Designing a nanobody against the UPF0145 protein DI628_01160

The target, UPF0145 protein DI628_01160 from Pseudomonadota: MLMITTNSVEGYRIRKYGPLVASEVVMGTNLFRDFFAKVRDVVGGRSGAFQEALKDARELVLQEMQEQAVAEGCNAVIGIDLDYGEISGGDKTMLLVAAQGTAVFIEPM

The starting binder, a 115-residue nanobody: EVQLVESGGGLVQAGESLRLSCAASGSTSGIEVRGWYRQPPGKQREGVAAITSSGSTEYAESVKGRFAISKANAKNTVYLQMNSLRPEDTAVYYCKVIRQAVSYWGQGTQVTVSS

Predicted starting complex, target first:
Amino acid sequence: MLMITTNSVEGYRIRKYGPLVASEVVMGTNLFRDFFAKVRDVVGGRSGAFQEALKDARELVLQEMQEQAVAEGCNAVIGIDLDYGEISGGDKTMLLVAAQGTAVFIEPM
Amino acid sequence: EVQLVESGGGLVQAGESLRLSCAASGSTSGIEVRGWYRQPPGKQREGVAAITSSGSTEYAESVKGRFAISKANAKNTVYLQMNSLRPEDTAVYYCKVIRQAVSYWGQGTQVTVSS
Repeated sequence: MLMITTNSVEGYRIRKYGPLVASEVVMGTNLFRDFFAKVRDVVGGRSGAFQEALKDARELVLQEMQEQAVAEGCNAVIGIDLDYGEISGGDKTMLLVAAQGTAVFIEPM
Repeated sequence: EVQLVESGGGLVQAGESLRLSCAASGSTSGIEVRGWYRQPPGKQREGVAAITSSGSTEYAESVKGRFAISKANAKNTVYLQMNSLRPEDTAVYYCKVIRQAVSYWGQGTQVTVSS
């Protein structure tokens, strides 16, 4: 399914406007354990794993939005806005990955 | 990219105090935790103290009660107040931050404690 940040697709027309579709994921971290871990590893270990977790969260958010669009009889999501946020609580920081867009049905002009 | 610049190292006598500073610049939004490591002569780097964005602190057992970490958010600066210094505190002290799961390190500043 086409998932884009623009409000239109060149060469296509919007035949039908569906609803707003949205999803979010919250991730936690253990900041003191992370800080005091050995960091002289050649690969920089934890940073790669956290980046993969962010990528996985983004992919999950987009897939959930796609599933919402399909359920509404749509074939694309336009105007996608992707947001990253931080939520602090105690000794933990939580990261929010959220996205929203408009489900549409598009067809070639 | 986060750049870290340490200052305040030097030569002191046992029992004296020293205050280290580390200024962060560049992409500093989203720093989760800041703090200090040290590398004693001939040894591996070891964590010394950390402070979270919420202000919670944690210390290595060997420095508890003698060292105090603090921060000045408006200046993007973290401090390490080192009191009652001992010869075994002699090390290169490194500033470390974690931003978006990536660790960033300063160049290090030498602290030497003579008896």

The site comprised a target strand around Val25, helical stretches around Phe35 and Leu60, and nearby loop residues. Numbering is sequential along each chain, without an antibody scheme. All structures and binding changes were computed, and none was checked by measurement. Each variant was compared with the reference, the best design up to that point.

Variant 1. Leucine took the place of binder Glu32, in CDR1, whose contacts were unknown because the starting design had no reliable pose. The mutation produced a large predicted gain and became the reference. Leu32 lay against target Val25, Met27, Leu31, Asp56, Ala57 and Leu60. This mostly hydrophobic patch probably suited leucine better than a carboxylate, which is costly to bury.

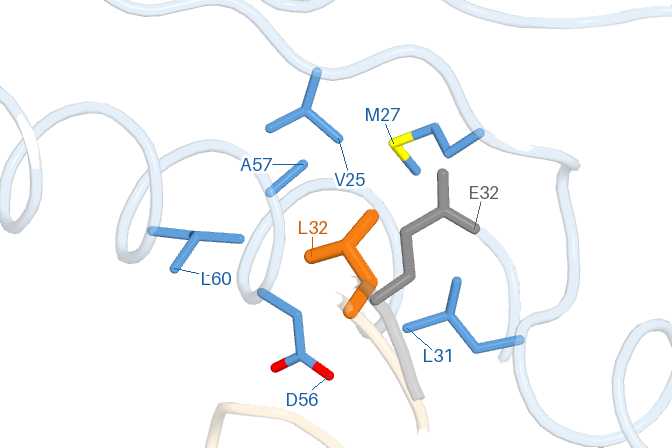
Leucine in place of Glu32 near target Val25, Met27 and Leu60, with the old binder overlaid, its side chain gray, the new one orange and target residues blue. These views use one predicted model apiece and draw its polar contacts as dashes; the text counts only contacts that most of the models share.

Variant 2. Binder Ala50, in CDR2, nestled against target Phe32, Phe35 and Phe36. Introducing leucine there sharply decreased predicted affinity. No dependable pose remained, suggesting that the three rings left room for little more than a methyl group.

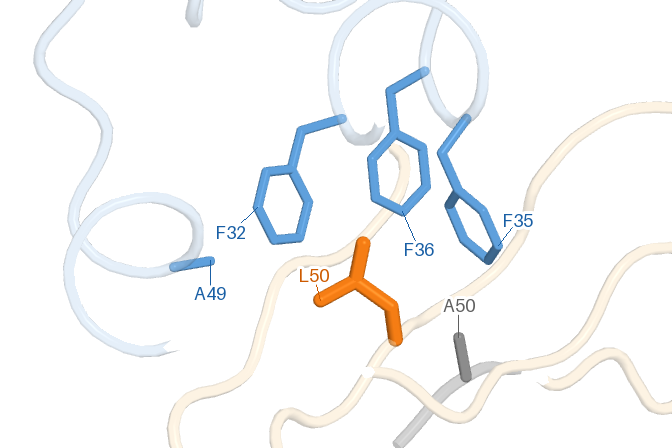
Leucine in place of Ala50, with target Phe32, Phe35 and Phe36.

Variant 3. Glutamate replaced binder Ser54, a CDR2 residue hydrogen-bonded to target Asp56. The variant was predicted to bind much less strongly and could not be placed reliably. Exchanging a hydrogen-bond donor for a negative charge beside an aspartate probably caused repulsion.

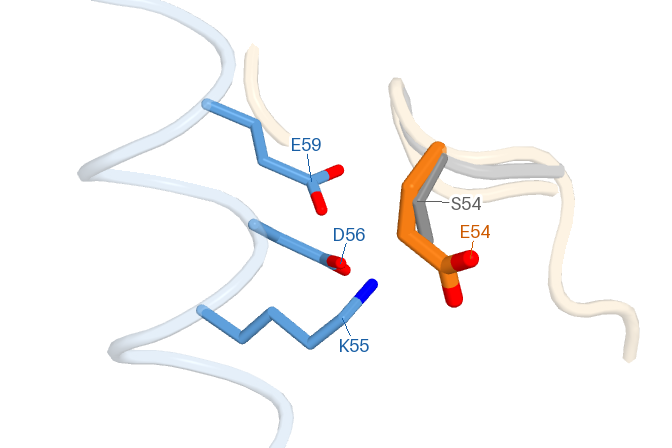
Glutamate in place of Ser54, overlaid on the reference near target Lys55, Asp56 and Glu59.

Variant 4. Leucine was substituted for binder Val33, which rested on target Phe35 from CDR1. Modelled engagement of the target waned greatly, leaving no trustworthy pose. Both side chains are hydrophobic, so leucine's extra length or different branching was the likelier problem.

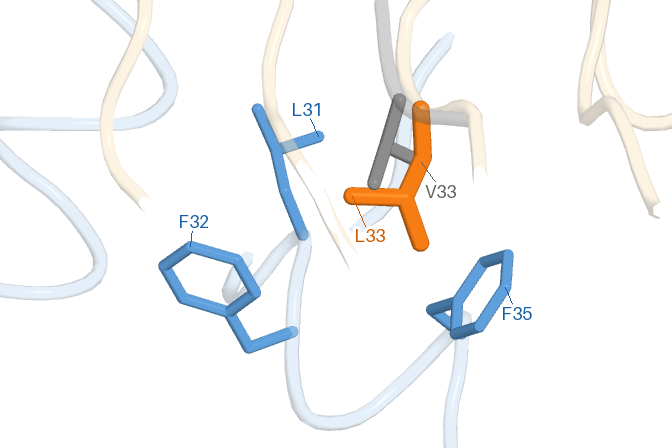
Leucine in place of Val33, overlaid on the reference near target Leu31, Phe32 and Phe35.

Variant 5. Binder Gly35, in CDR1, only grazed target Phe35. Phenylalanine in its place was predicted to reduce affinity severely. The complex became uncertain, perhaps because the new ring filled space that the target's own ring needed.

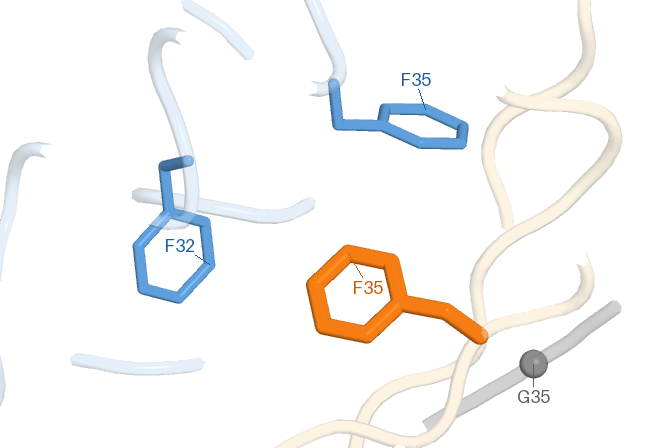
Phenylalanine in place of Gly35, with target Phe32 and Phe35.

Variant 6. Threonine replaced binder Leu32, which covered the patch around target Val25, Met27 and Leu60. The computed verdict was a badly impaired binder, without a credible pose. Shorter and more polar, threonine presumably could not fill that patch.

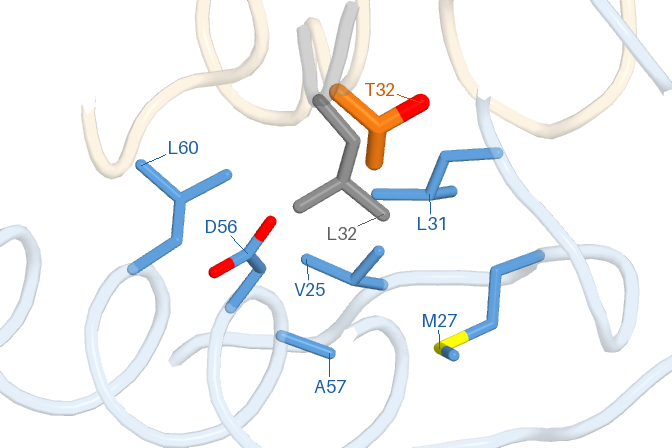
Threonine in place of Leu32, overlaid on the reference near target Val25, Met27 and Leu60.

Variant 7. Phenylalanine replaced binder Ser53, in CDR2, which had just brushed target Asp56 and Leu60. The predicted consequence was a large gain, and this became the reference. Phe53 lay along target Glu59, Leu60 and Gln63, probably burying helix surface that serine could not reach. The backbones of binder residues 53 and 54 gained hydrogen bonds to target Asp56, and binder Val33 reached target Leu31.

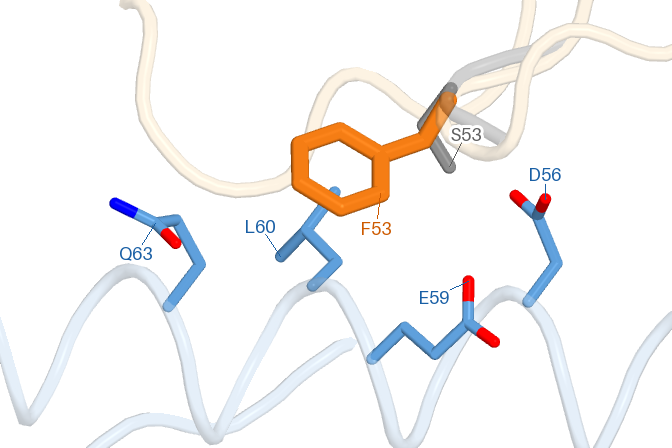
Phenylalanine in place of Ser53, with target Asp56, Glu59, Leu60 and Gln63.

Variant 8. Asparagine was put in place of binder Phe53, the ring against target Glu59, Leu60 and Gln63. It greatly decreased predicted affinity. Like serine, Asn53 hardly met target Asp56 and Leu60, supporting the inference that this position needed a broad, largely nonpolar side chain.

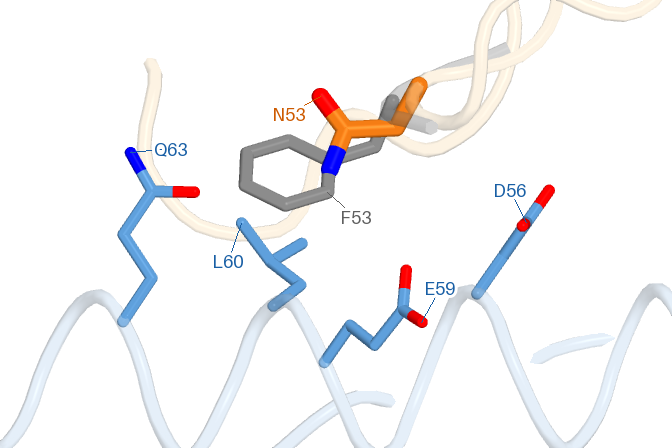
Asparagine in place of Phe53, with target Asp56, Glu59, Leu60 and Gln63.

Variant 9. Binder Gly30, in CDR1, made a backbone hydrogen bond to target Glu64. With tyrosine there, the variant was expected to bind less strongly. Tyr30 hydrogen-bonded to target Ser23 and touched Glu24, Leu60 and Glu64, but the backbone bond disappeared, as did the contact of binder Leu32 with target Ala57. The additions apparently did not repay those losses.

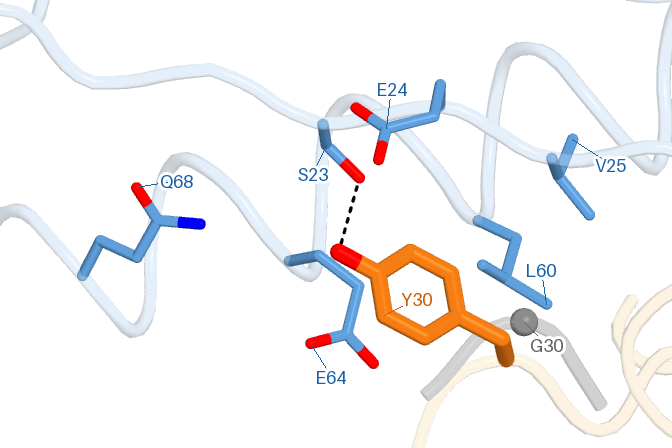
Tyrosine in place of Gly30, with target Ser23, Glu24, Leu60 and Glu64.

Variant 10. Leucine was next tried in place of binder Gly30, the backbone partner of target Glu64. Modelled engagement waned. Leu30 touched target Leu60, Val61 and Glu64, but again the backbone bond vanished. Binder Val33 also lost target Leu31, and binder Phe53 its bond to target Asp56. A bulky side chain here probably disturbed the loop's close approach.

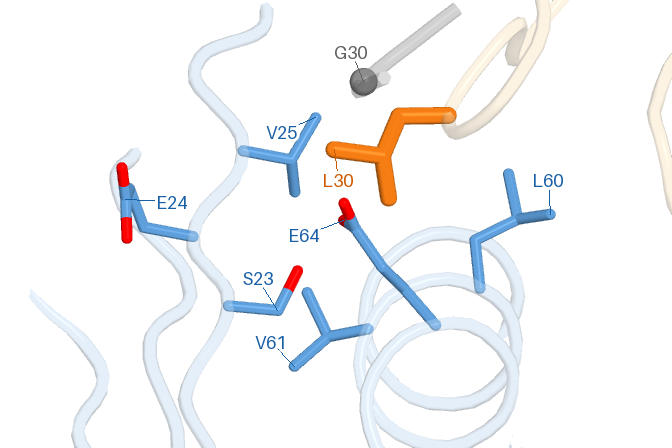
Leucine in place of Gly30, with target Leu60, Val61 and Glu64.

Variant 11. Glutamate replaced binder Thr57, a CDR2 residue that skimmed target Phe32. The mutation was predicted to roughly preserve affinity and was not kept. Glu57 made equally marginal contact, so the position probably lay too far out for its charge to matter.

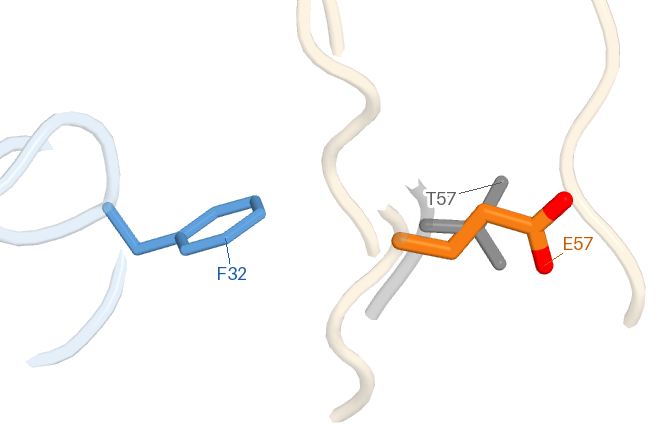
Glutamate in place of Thr57, with target Phe32.

Variant 12. Histidine replaced binder Leu32, the residue on the patch spanning target Val25 to Leu60. The computed verdict was an impaired binder. His32 retained only target Met27. Like glutamate and threonine, the polar ring seemed a poorer match than leucine for this greasy surface.

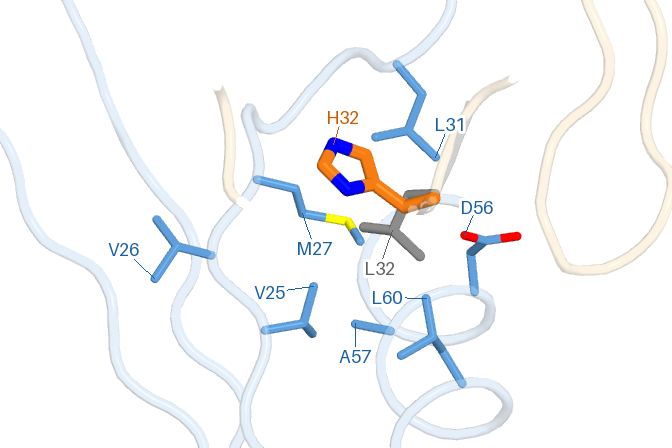
Histidine in place of Leu32, with target Val25, Met27, Leu31 and Leu60.

Variant 13. Binder Gln100, in CDR3, hydrogen-bonded to the backbone of target Glu24 and Val26 and leaned on Val25. Glutamate in its place brought a large predicted loss. Only its bond to Val26 survived. Binder Ala101 lost both its backbone pairing and its packing with target Val26, and binder Val33 lost target Leu31. Glutamine's amide can donate hydrogen bonds as well as accept them, which the strand probably required, whereas a carboxylate only accepts.

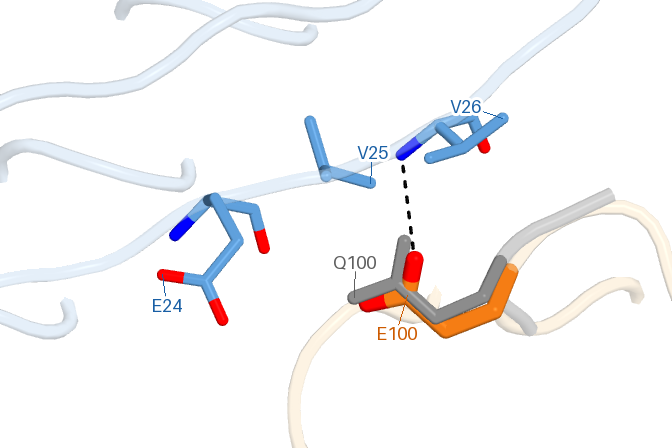
Glutamate in place of Gln100, with target Glu24, Val25 and Val26.

Variant 14. Arginine replaced binder Ser54, whose side chain and backbone both bonded to target Asp56. It increased predicted affinity and became the reference. Arg54 kept the backbone bond, formed salt bridges with target Glu52 and Asp56, hydrogen-bonded to the Glu52 backbone, and lay along Lys55, Asp56 and Glu59. Positive charge apparently suited this acidic helix face, consistent with glutamate's earlier result.

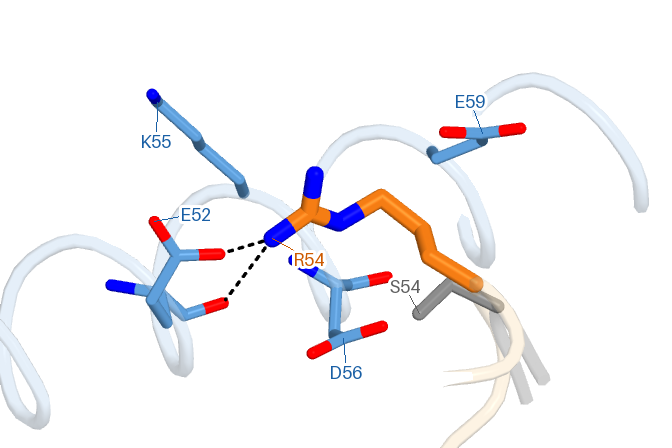
Arginine in place of Ser54, with target Glu52, Lys55, Asp56 and Glu59.

Variant 15. Tyrosine replaced binder Arg54, the salt-bridge partner of target Glu52 and Asp56. The variant was predicted to bind far less strongly. Tyr54 kept the packing and the backbone bond to Asp56 but lost both salt bridges and the bond to Glu52, suggesting that arginine's charged tip mattered more than its bulk.

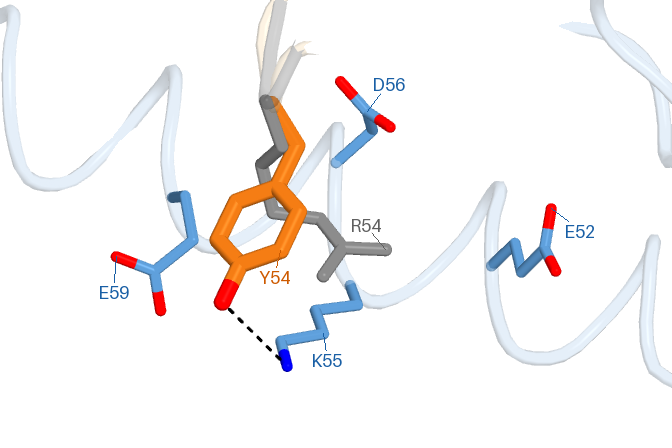
Tyrosine in place of Arg54, with target Glu52, Lys55, Asp56 and Glu59.

Variant 16. Glycine replaced binder Arg34, a CDR1 residue in faint contact with target Phe35. Modelled engagement fell steeply, and no reliable pose emerged. That faint contact did not explain the result, although arginine may have supported the binder's own structure.

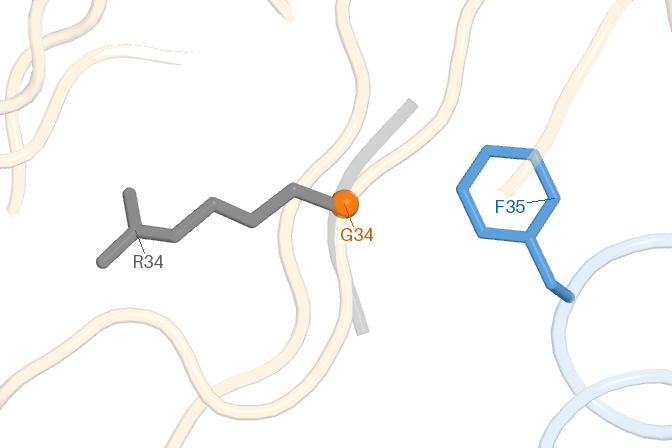
Glycine in place of Arg34, overlaid on the reference near target Phe35.

Variant 17. Binder Ser56, in CDR2, sat against target Phe32. Threonine in its place was predicted to leave affinity about the same and was not adopted. Thr56 kept that contact, and its extra methyl group apparently added little.

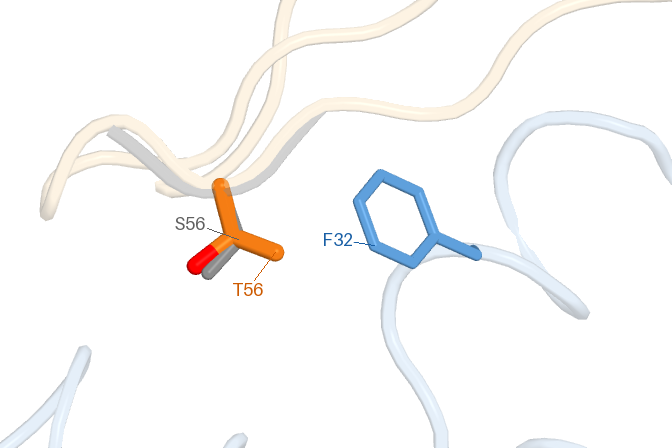
Threonine in place of Ser56, with target Phe32.

Variant 18. Tyrosine replaced binder Phe53, which in this reference lay against target Asp56, Glu59, Leu60 and Gln63. The computed verdict was a roughly equivalent binder, so phenylalanine stayed. Tyr53 held all but Gln63, while binder Val33 lost target Leu31. The shared aromatic ring seemed to be what counted.

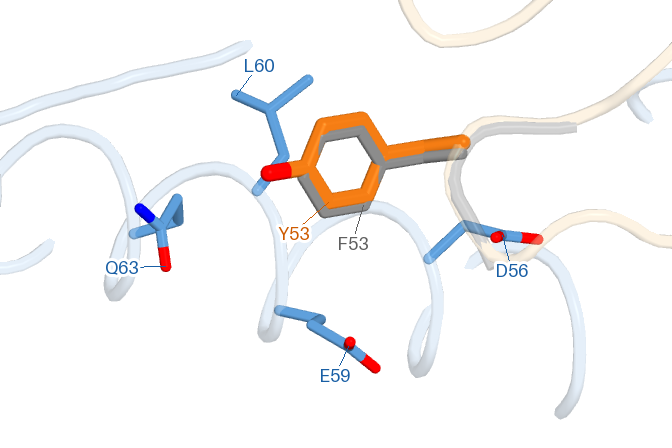
Tyrosine in place of Phe53, with target Asp56, Glu59, Leu60 and Gln63.

The best design overall was variant 14, carrying Leu32, Phe53 and Arg54. It had a confidently modelled interface and was predicted to bind far better than the start.

Its sequence: EVQLVESGGGLVQAGESLRLSCAASGSTSGILVRGWYRQPPGKQREGVAAITFRGSTEYAESVKGRFAISKANAKNTVYLQMNSLRPEDTAVYYCKVIRQAVSYWGQGTQVTVSS

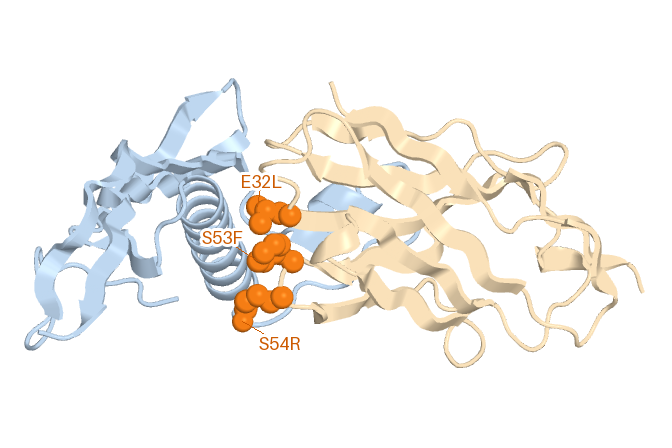
The final complex, with the target pale blue, the binder pale orange and side chains differing from the start as orange spheres.

For this target, the predictions favored leucine at binder position 32 for the hydrophobic patch, an aromatic ring at 53 over target Leu60, arginine at 54 for target Glu52 and Asp56, and glutamine at 100 along the target strand. Around target Phe32, Phe35 and Phe36, they favored keeping the binder's compact Val33, Gly35 and Ala50. Binder Tyr37, Thr52, Glu58, Lys96 and Ile98 also contacted this region but were not varied, and binder positions 56 and 57 tolerated the changes tried.

The predictions argued against bulk at binder positions 30, 35 and 50, leucine at 33, polar residues at 32, small polar residues at 53, tyrosine at 54, negative charge at 54 or 100, and glycine in place of Arg34.